Substitutions in an antibody Fv directed against a Pseudomonas SgcJ/EcaC family oxidoreductase

The target was an SgcJ/EcaC family oxidoreductase from Pseudomonas (residues cited without a prefix): MKGITLLALLALPFAAHATPQCPAKPDVASLFDRWNAALLTGEPAQVAATYGADAVLLPTLSNRVRMTHDERLDYFQHFLANKPSGRIVSRTSQAACDSALDAGIYEFTFATTGETVQARYSFNYRWDGQQWLIASHHSSLMPEAAH

The starting Fv (heavy chain H: and light chain L:, each numbered sequentially): VH: QVQLQQSDAELVKPGASVKISCKASGYNSIGIFMHWVKQKPEQGLEWIGYILTEVGYTKYNEKFKGKATLTADKSSSTAYMQLNSLTSEDSAVYFCKMSSGKYWGQGTTLTVSS VL: DIVMTQSQKFMSTSLGNRVSVTCKASQNIGNKLAWFQQKPGQSPKTLIYSASTRQSGVPDRFTGSGSGTDFTLTINNVQSEDLAEYFCQQNDNGRYTFGGGTKLEIK

Co-folded model of the target and the binder:
């Protein structure tokens, strides 16, 4: 009666046929911290790796929208030259099943010059089945009064 | 080894406008801040504003809003400062300075004289 | 507006001495302070940024110290070429104000 361990066959990995399920709700502060830590490495490839393959970047210091991995890499190759680091000034966040929004104001400090700049930002994150990646990132400098 | 070359001294009448140039040799870079600074004898230095030359974004000292207008031409690597409605209080030496550079421009002397 | 105060307008010293130029901010600016040197008849040049970091090519006899509201530029072993005016500047939150300057004379 031992050879038909039917329970063993019932123990086949359920995950092999899993339908999409909501991942654990992300901590958007830790997602920002990972992106910011990537800036601090000084390695454009590490920053670009936090973005999904089809991610859209509307960057702080360039008027050109970056739509491909190579375009995002090119932006960060130049952006990192002055060793930026980010700090959240204010944050609002929302989460859904496979997406999360982090939006507000952050400030960059450029270590090589001591310059600071504030920008309004949004990060839209998407779960790809394994990790949270940036799907869209908009960063705009604070407006000046007209005239 | 970026060098900043400013336009020549200006002598102008009250009420006029002037445009001072600052040419940076040998660069085109994302994230370069070009600052403008005013120096009057015995009054020290005043920050006017900066331009992020790649994107044209400007930030001004409140005192100089409406007085100064900062622009840049990326194709010639030249930043400009226009000063409007000139008075004798605008007589000064004006410097440009890159955020990443040790050296400032040589200065442009503006004399506003009736 | 953040007011930067350099309480001494003039300082006199001899070659080889140590001098300290002080600068006080009207509010906490962290380490967001720069020091500039302007020799007679010349444009200013950057000595120190982020309170204590020397700009490339600045001699190590120049040191910056302090944080928050009280800052010091120290010149060790003063040389004749150090005859200049020295300015502090804060750059906290993208606003920039200068101290009034300190003129160093060398006897």
């Amino acid at each position: 009666m031992k050879g038909i361990t039917l329970l063993a066959l019932l123990a086949l990995p359920f995950a092999a046929h899993a339908t999409p399920q909501c991942p654990a709700k992300p901590d958007v502060a830790s997602l920002f911290d990972r992106w910011n830590a990537a800036l601090l490495t000084g390695e454009p490839a590490q920053v670009a790796a936090t973005y999904g393959a089809d991610a859209v970047l509307l960057p702080t210091l360039s008027n050109r929208v970056r739509m491909t991995h190579d375009e995002r890499l090119d932006y960060f190759q130049h952006f990192l030259a002055n060793k930026p680091s980010g700090r959240i000034v204010s944050r609002t966040s929302q989460a859904a099943c496979d997406s999360a929004l982090d939006a507000g104001i952050y400030e960059f400090t450029f270590a090589t010059t001591g310059e600071t700049v504030q920008a309004r930002y949004s990060f839209n994150y998407r779960w790809d089945g394994q990790q949270w990646l940036i799907a869209s990132h908009h960063s705009s400098l604070m407006p000046e009064a007209a005239h | 080894q970026v060098q900043l070359q400013q336009s020549d001294a200006e002598l102008v009448k009250p009420g006029a406008s002037v445009k001072i140039s600052c040419k940076a040799s040998g660069y085109n870079s994302i994230g370069i801040f070009m600052h403008w600074v005013k120096q009057k004898p015995e009054q020290g230095l005043e920050w006017i504003g900066y331009i992020l030359t790649e994107v044209g974004y400007t930030k001004y000292n409140e005192k100089f809003k409406g007085k100064a207008t900062l622009t840049a031409d990326k194709s010639s690597s030249t930043a400009y400062m226009q000063l409007n409605s000139l008075t004798s209080e605008d007589s000064a030496v004006y410097f440009c300075k890159m955020s990443s550079g040790k050296y400032w421009g040589q200065g442009t002397t503006l004399t506003v004289s009736s | 507006d953040i007011v930067m105060t350099q309480s001494q307008k003039f300082m006199s010293t001899s070659l080889g001495n140590r001098v300290s130029v002080t600068c006080k901010a009207s509010q906490n600016i962290g380490n967001k302070l720069a020091w500039f040197q302007q020799k007679p008849g010349q444009s200013p040049k950057t000595l120190i940024y982020s309170a204590s970091t020397r700009q490339s090519g600045v001699p190590d006899r120049f040191t910056g110290s302090g944080s928050g509201t009280d800052f010091t530029l120290t010149i060790n072993n003063v040389q004749s070429e150090d005859l200049a005016e020295y300015f502090c500047q804060q750059n906290d939150n993208g606003r920039y104000t200068f101290g009034g300057g300190t003129k160093l004379e060398i006897k």

All structures, and all judgements of whether binding rose, fell or held steady, were computed rather than measured.

The first candidate, H:L52I+H:G101W, was expected to enhance affinity and became the template. In CDR-H2, H:L52 had rested on L141, whereas isoleucine lay against L61. In CDR-H3, H:G101 had made no persistent contact, but tryptophan covered T113 and G114, while L:Y49 lost its packing on T113. A broad ring plausibly suited the exposed backbone around a target glycine, although the gain could not be assigned to either substitution alone.

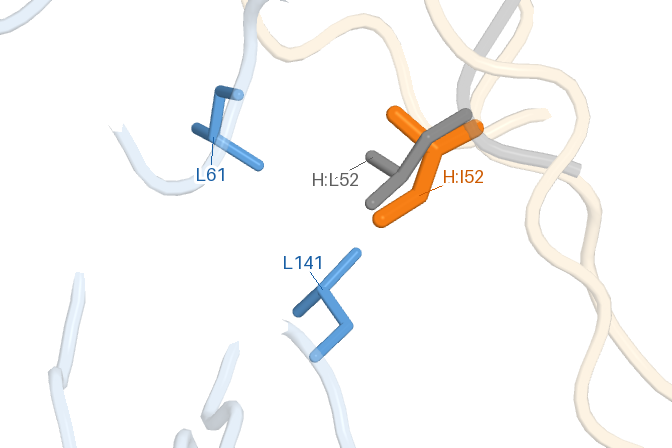
H:L52I is shown with target L61 and L141, with the old side chain in gray, the new one in orange and target residues in blue. Only one of the repeated predictions is pictured each time, with dashes for its possible hydrogen bonds; only those that persist from model to model count as bonds in the text.

With H:H35R, in CDR-H1, the Fv was less likely to bind, by the model. The histidine's hydrogen bond to E115 became a salt bridge, and H:N28 gained contact with H78. These contacts did not explain the decline; perhaps arginine was too long for the site or too costly to remove from water. The template was retained.

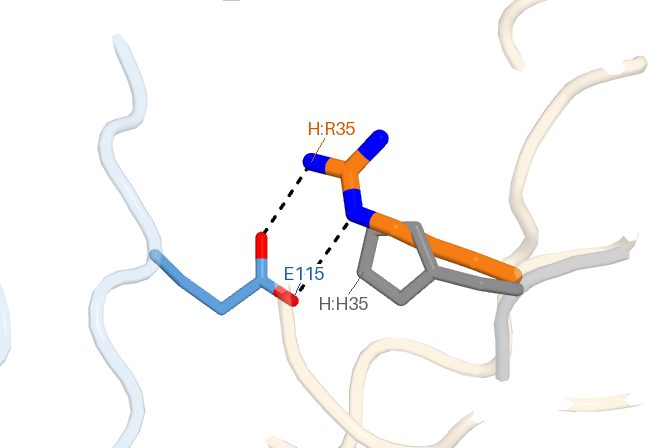
H:H35R is shown with target E115.

H:I52D+L:Y49E was expected to reduce affinity sharply and was discarded. H:I52 had packed against L61, and the framework residue L:Y49 had only grazed A111. No reliable placement emerged for the candidate. A carboxylate beside a leucine would shed water without gaining a polar partner, which may have contributed.

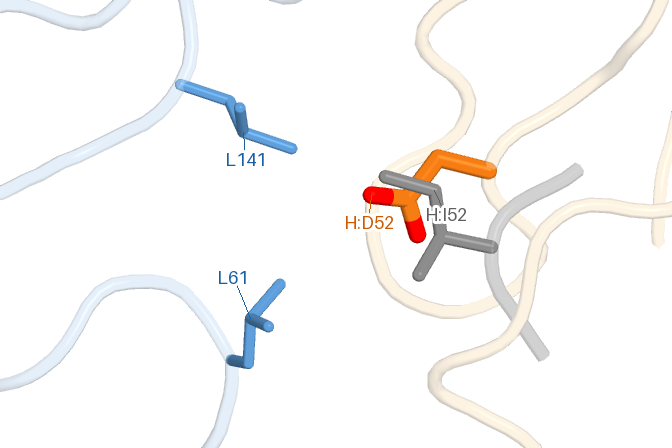
H:I52D is shown with target L61 and L141.

H:F33L+H:Y50G was also far less likely to bind, by the model, and was set aside. In the template, H:F33 of CDR-H1 lay against E115 and H:Y50 of CDR-H2 brushed V117. The candidate's complex could not be modelled with confidence, possibly because removing both rings hollowed out the surface facing this target strand.

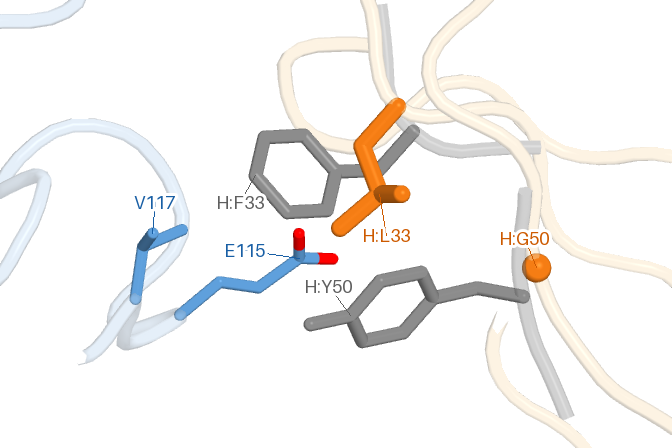
H:F33L+H:Y50G is shown with target E115 and V117.

H:I30L+H:Y50F left expected affinity essentially unchanged, and the template stayed. H:I30, in CDR-H1, had packed on L61, Y75 and H78; leucine held none of these contacts, while H:F50 reached E115. The Fv shifted, gaining light-chain contacts at T113 and E115 but losing those of H:V55 with L61 and N63 and the hydrogen bond from H:Y57 to the M142 backbone. The gains and losses apparently balanced.

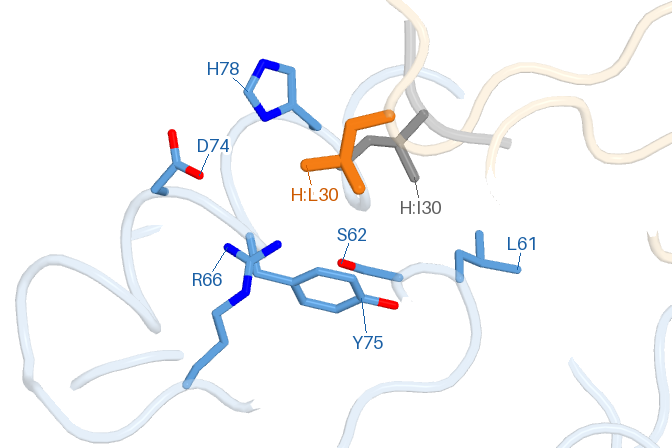
H:I30L is shown with target L61, S62, R66, D74, Y75 and H78.

H:T53L+H:S100A made binding more likely, by the model, and became the new template. H:53, in CDR-H2, had no lasting target contact as either residue. In CDR-H3, H:A100 kept the serine's main-chain hydrogen bonds to T113 and E115 and its packing on G114, and added packing on E115. Since those bonds used the backbone, the hydroxyl was probably dispensable, though neither substitution was isolated. Elsewhere, the framework residue H:K65 formed a salt bridge with E144, while H:I30 left L61 and L:Y96 lost its hydrogen bond to E115.

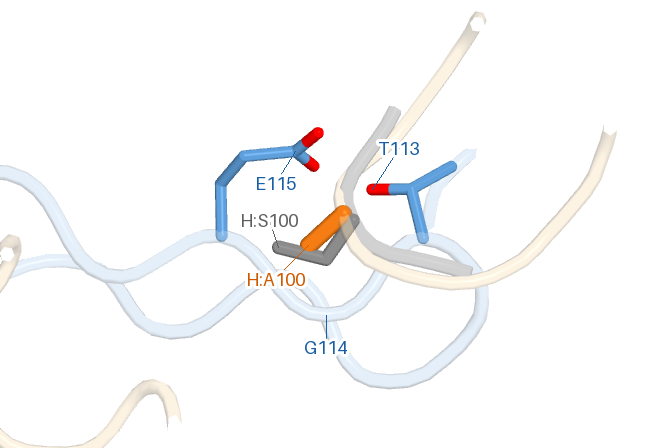
H:S100A is shown with target T113, G114 and E115.

Expected affinity stayed about level with H:I30T+L:Y96S, which was not adopted. The smaller, more polar threonine only skimmed H78, where isoleucine had packed on both Y75 and H78. In CDR-L3, serine gave up the tyrosine's slight contact with G114, E115 and T116. H:F33 also left F110, and H:A100 no longer packed on E115. Either both substitutions were tolerated or their effects cancelled.

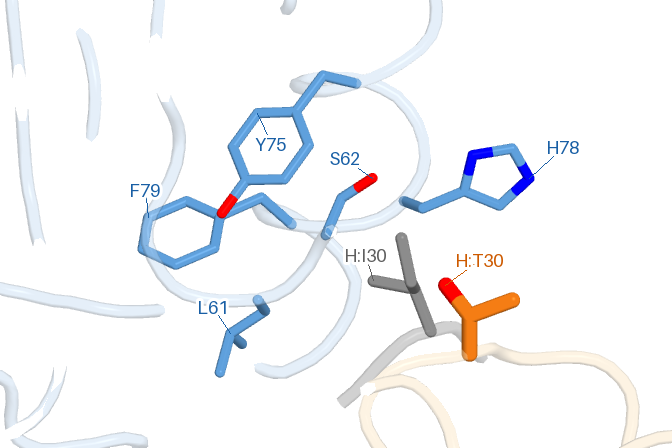
H:I30T is shown with target L61, S62, Y75, H78 and F79.

For H:F33E+L:G94L, a large reduction in affinity was expected, and the template stood. H:F33 had packed on F110, E115 and V117, while L:G94, in CDR-L3, lay at the edge of T116. The model found no convincing complex. Glutamate would have brought a like charge next to E115, and leucine may have crowded the loop.

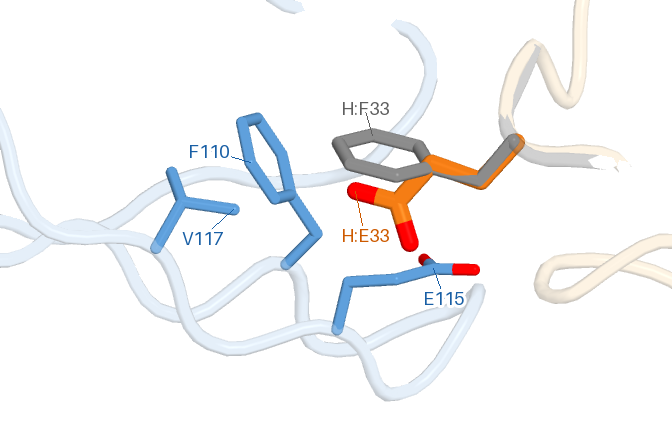
H:F33E is shown with target F110, E115 and V117, with the variant laid onto the earlier design's pose.

H:F33Y+H:Y50K made the Fv much less likely to bind, by the model, and was rejected. Tyrosine retained E115 and V117 but not F110, and lysine lost the faint contact of H:Y50 with V117. New contacts at L61 and T113 came with the loss of others, including the H:K65 salt bridge. Placing a hydroxyl or an unpaired charge near nonpolar surface may have been costly.

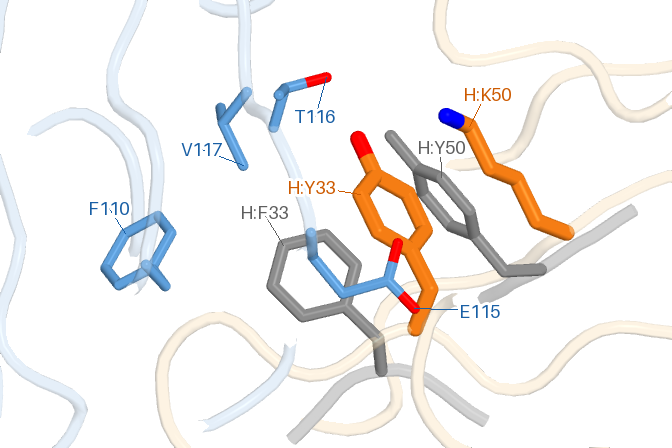
H:F33Y+H:Y50K is shown with target F110, E115, T116 and V117.

H:F33R+H:W101I was likewise expected to reduce affinity greatly and was dropped. It removed the ring that met F110, E115 and V117 along with the ring that covered T113 and G114, and no dependable binding position was found. Any attraction between arginine and E115 was apparently insufficient to make up for them.

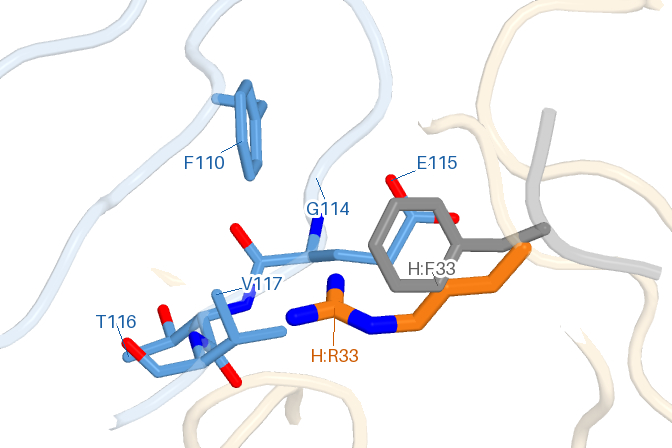
H:F33R is shown with target F110, G114, E115, T116 and V117, with the variant laid onto the earlier design's pose.

L:K32R, in CDR-L1, was about as likely to bind as the template, by the model, and was not carried forward. Lysine had lightly touched E107, T109 and T116, whereas arginine packed on T109. This seemingly peripheral position accepted either basic side chain.

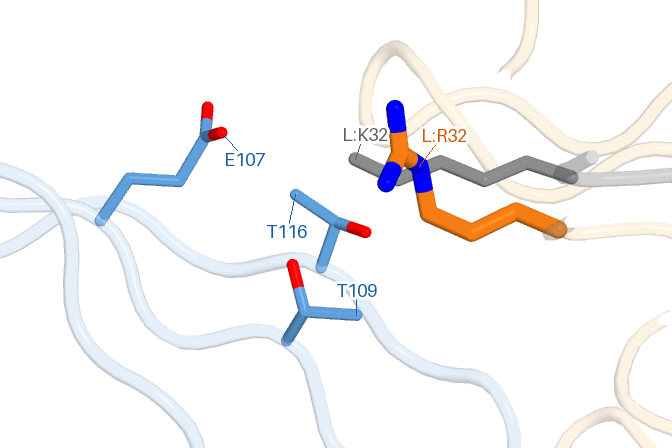
L:K32R is shown with target E107, T109 and T116.

H:A100S+H:K102D, both in CDR-H3, was expected to reduce affinity, so the template was kept. The restored serine hydrogen-bonded to N82 instead of holding T113, G114 and E115, and aspartate lost the lysine's marginal contact with T112. H:W101 also came away from T113 and G114, and H:Y57 lost its packing on M142, despite new contacts at S62 and T112. Because serine had previously supported the main-chain bonds, the aspartate or the combination may have displaced the loop.

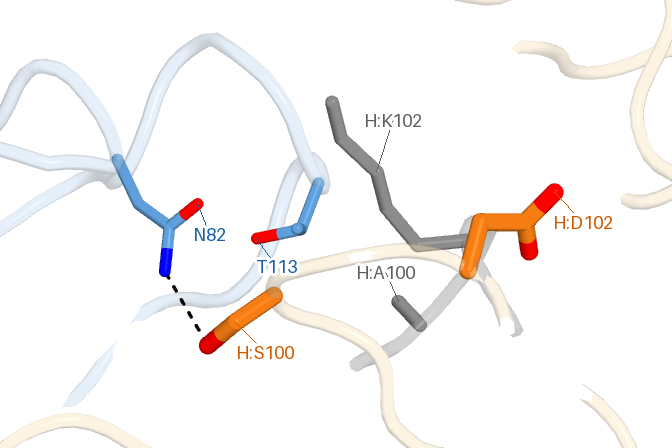
H:A100S+H:K102D is shown with target N82 and T113, with the old binder laid onto the new pose.

With H:A100G+L:Y96V, no appreciable change in affinity was expected, and the template remained. Glycine merely brushed T112 and T113, without the alanine's hydrogen bonds, perhaps because it made the loop more flexible. Valine lost the tyrosine's light contacts. L:N91 gained a hydrogen bond to E115, and H:F33 left F110.

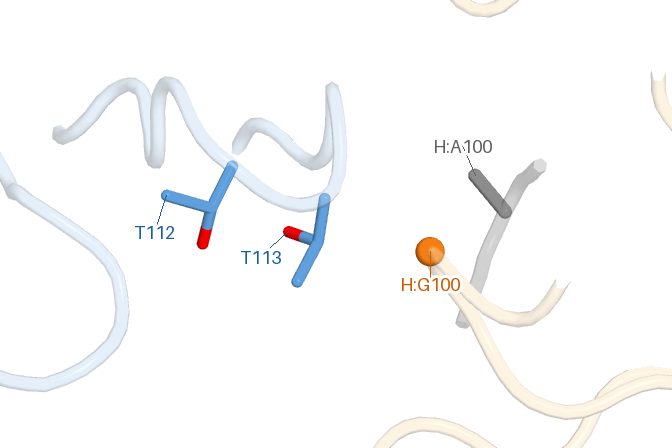
H:A100G is shown with target T112 and T113, with the old binder laid onto the new pose.

Binding was far less likely, by the model, for H:I52D+H:Y57D, which was discarded. These CDR-H2 residues had packed on L61, L141 and M142, with H:Y57 also hydrogen-bonding to the M142 backbone. No trustworthy complex was obtained. Aspartates probably suited neither this hydrophobic patch nor the nearby charge of E144.

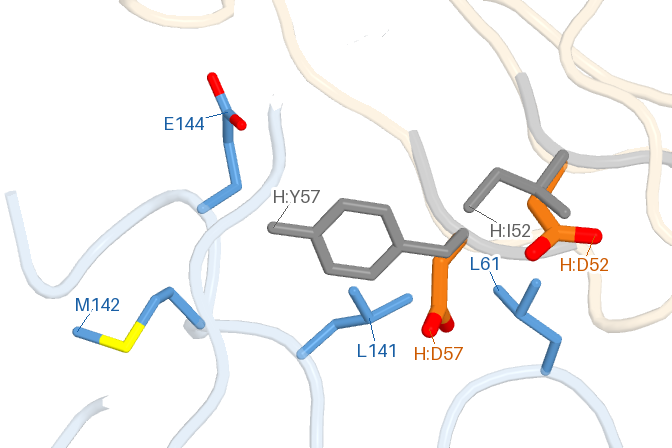
H:I52D+H:Y57D is shown with target L61, L141, M142 and E144, with the variant laid onto the earlier design's pose.

H:F33L+L:D92G was expected to reduce affinity substantially and was not kept. Leucine reached E115 and V117 but not F110, and L:92, in CDR-L3, had no stable contact before or after. H:A100 lost its packing on E115, while H:I30 gained L61 and F79 and L:Y96 regained its hydrogen bond to E115. These contacts explained little, as F110 had also been lost in neutral candidates. The recurring pattern nevertheless suggested that the phenylalanine's shape mattered.

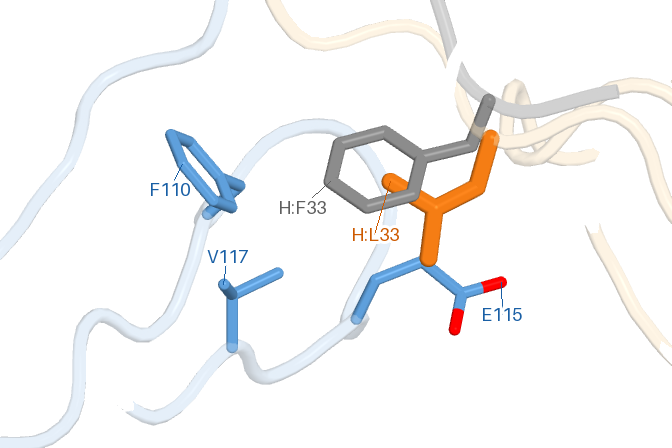
H:F33L is shown with target F110, E115 and V117.

H:Y57W+H:S99D lowered the likelihood of binding, by the model, leaving the template in place. Tryptophan kept L141 and the bond to the M142 backbone but no longer packed on M142. In CDR-H3, aspartate touched T113 as serine had. The H:K65 salt bridge, H:F33 packing on F110 and H:A100 packing on E115 disappeared, although L:Y96 bonded to E115. The larger ring may have fitted less well, or the new charge may have been unwelcome near E115.

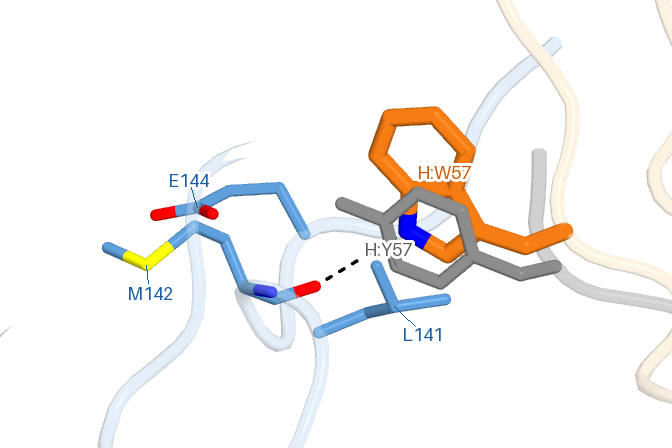
H:Y57W is shown with target L141, M142 and E144.

L:Y96V alone was expected to enhance affinity and was adopted. Tyrosine had only skirted G114, E115 and T116, and valine made no persistent contact. H:W101 extended its packing to T112, while H:F33 left F110 and H:A100 lost its packing on E115. Removing a bulky, poorly engaged ring may have let CDR-H3 settle differently. The result also suggested that H:A100G had offset this benefit in the earlier pairing.

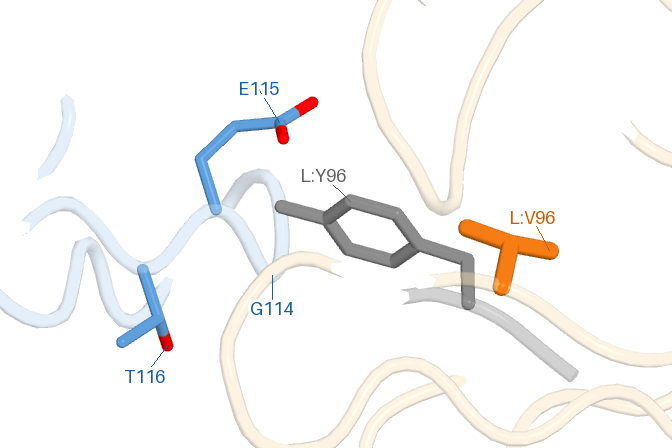
L:Y96V is shown with target G114, E115 and T116.

This last template was the best design overall. It carried H:L52I+H:T53L+H:S100A+H:G101W+L:Y96V and, with a confidently modelled interface, was far more likely to bind than the starting Fv, by the model.

Its sequence was: VH: QVQLQQSDAELVKPGASVKISCKASGYNSIGIFMHWVKQKPEQGLEWIGYIILEVGYTKYNEKFKGKATLTADKSSSTAYMQLNSLTSEDSAVYFCKMSAWKYWGQGTTLTVSS VL: DIVMTQSQKFMSTSLGNRVSVTCKASQNIGNKLAWFQQKPGQSPKTLIYSASTRQSGVPDRFTGSGSGTDFTLTINNVQSEDLAEYFCQQNDNGRVTFGGGTKLEIK

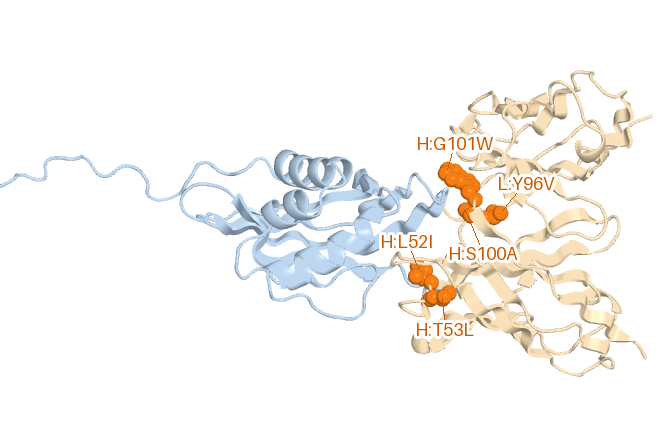
The whole final complex is shown with the target in pale blue, the binder in pale orange and the side chains that differ from the start as orange spheres.

Taken together, the predictions favored a binder that gripped the target from T112 to V117. This stretch suited a small alanine at H:100 bonding through its backbone, a broad tryptophan at H:101, a neutral histidine partner for E115 at H:35, and phenylalanine at H:33. Every candidate that replaced this phenylalanine fared far worse, though each carried a second substitution. A second patch, comprising L61, L141 and M142, favored aliphatic residues at H:52 and H:55 and tyrosine at H:57, with H:K65 pairing with E144 alongside. H:30 and L:32 appeared more tolerant, and valine was preferred to tyrosine at L:96. The predictions disfavored arginine at H:35 despite its salt bridge, as well as combinations that put acidic residues against the hydrophobic patch or close to E115.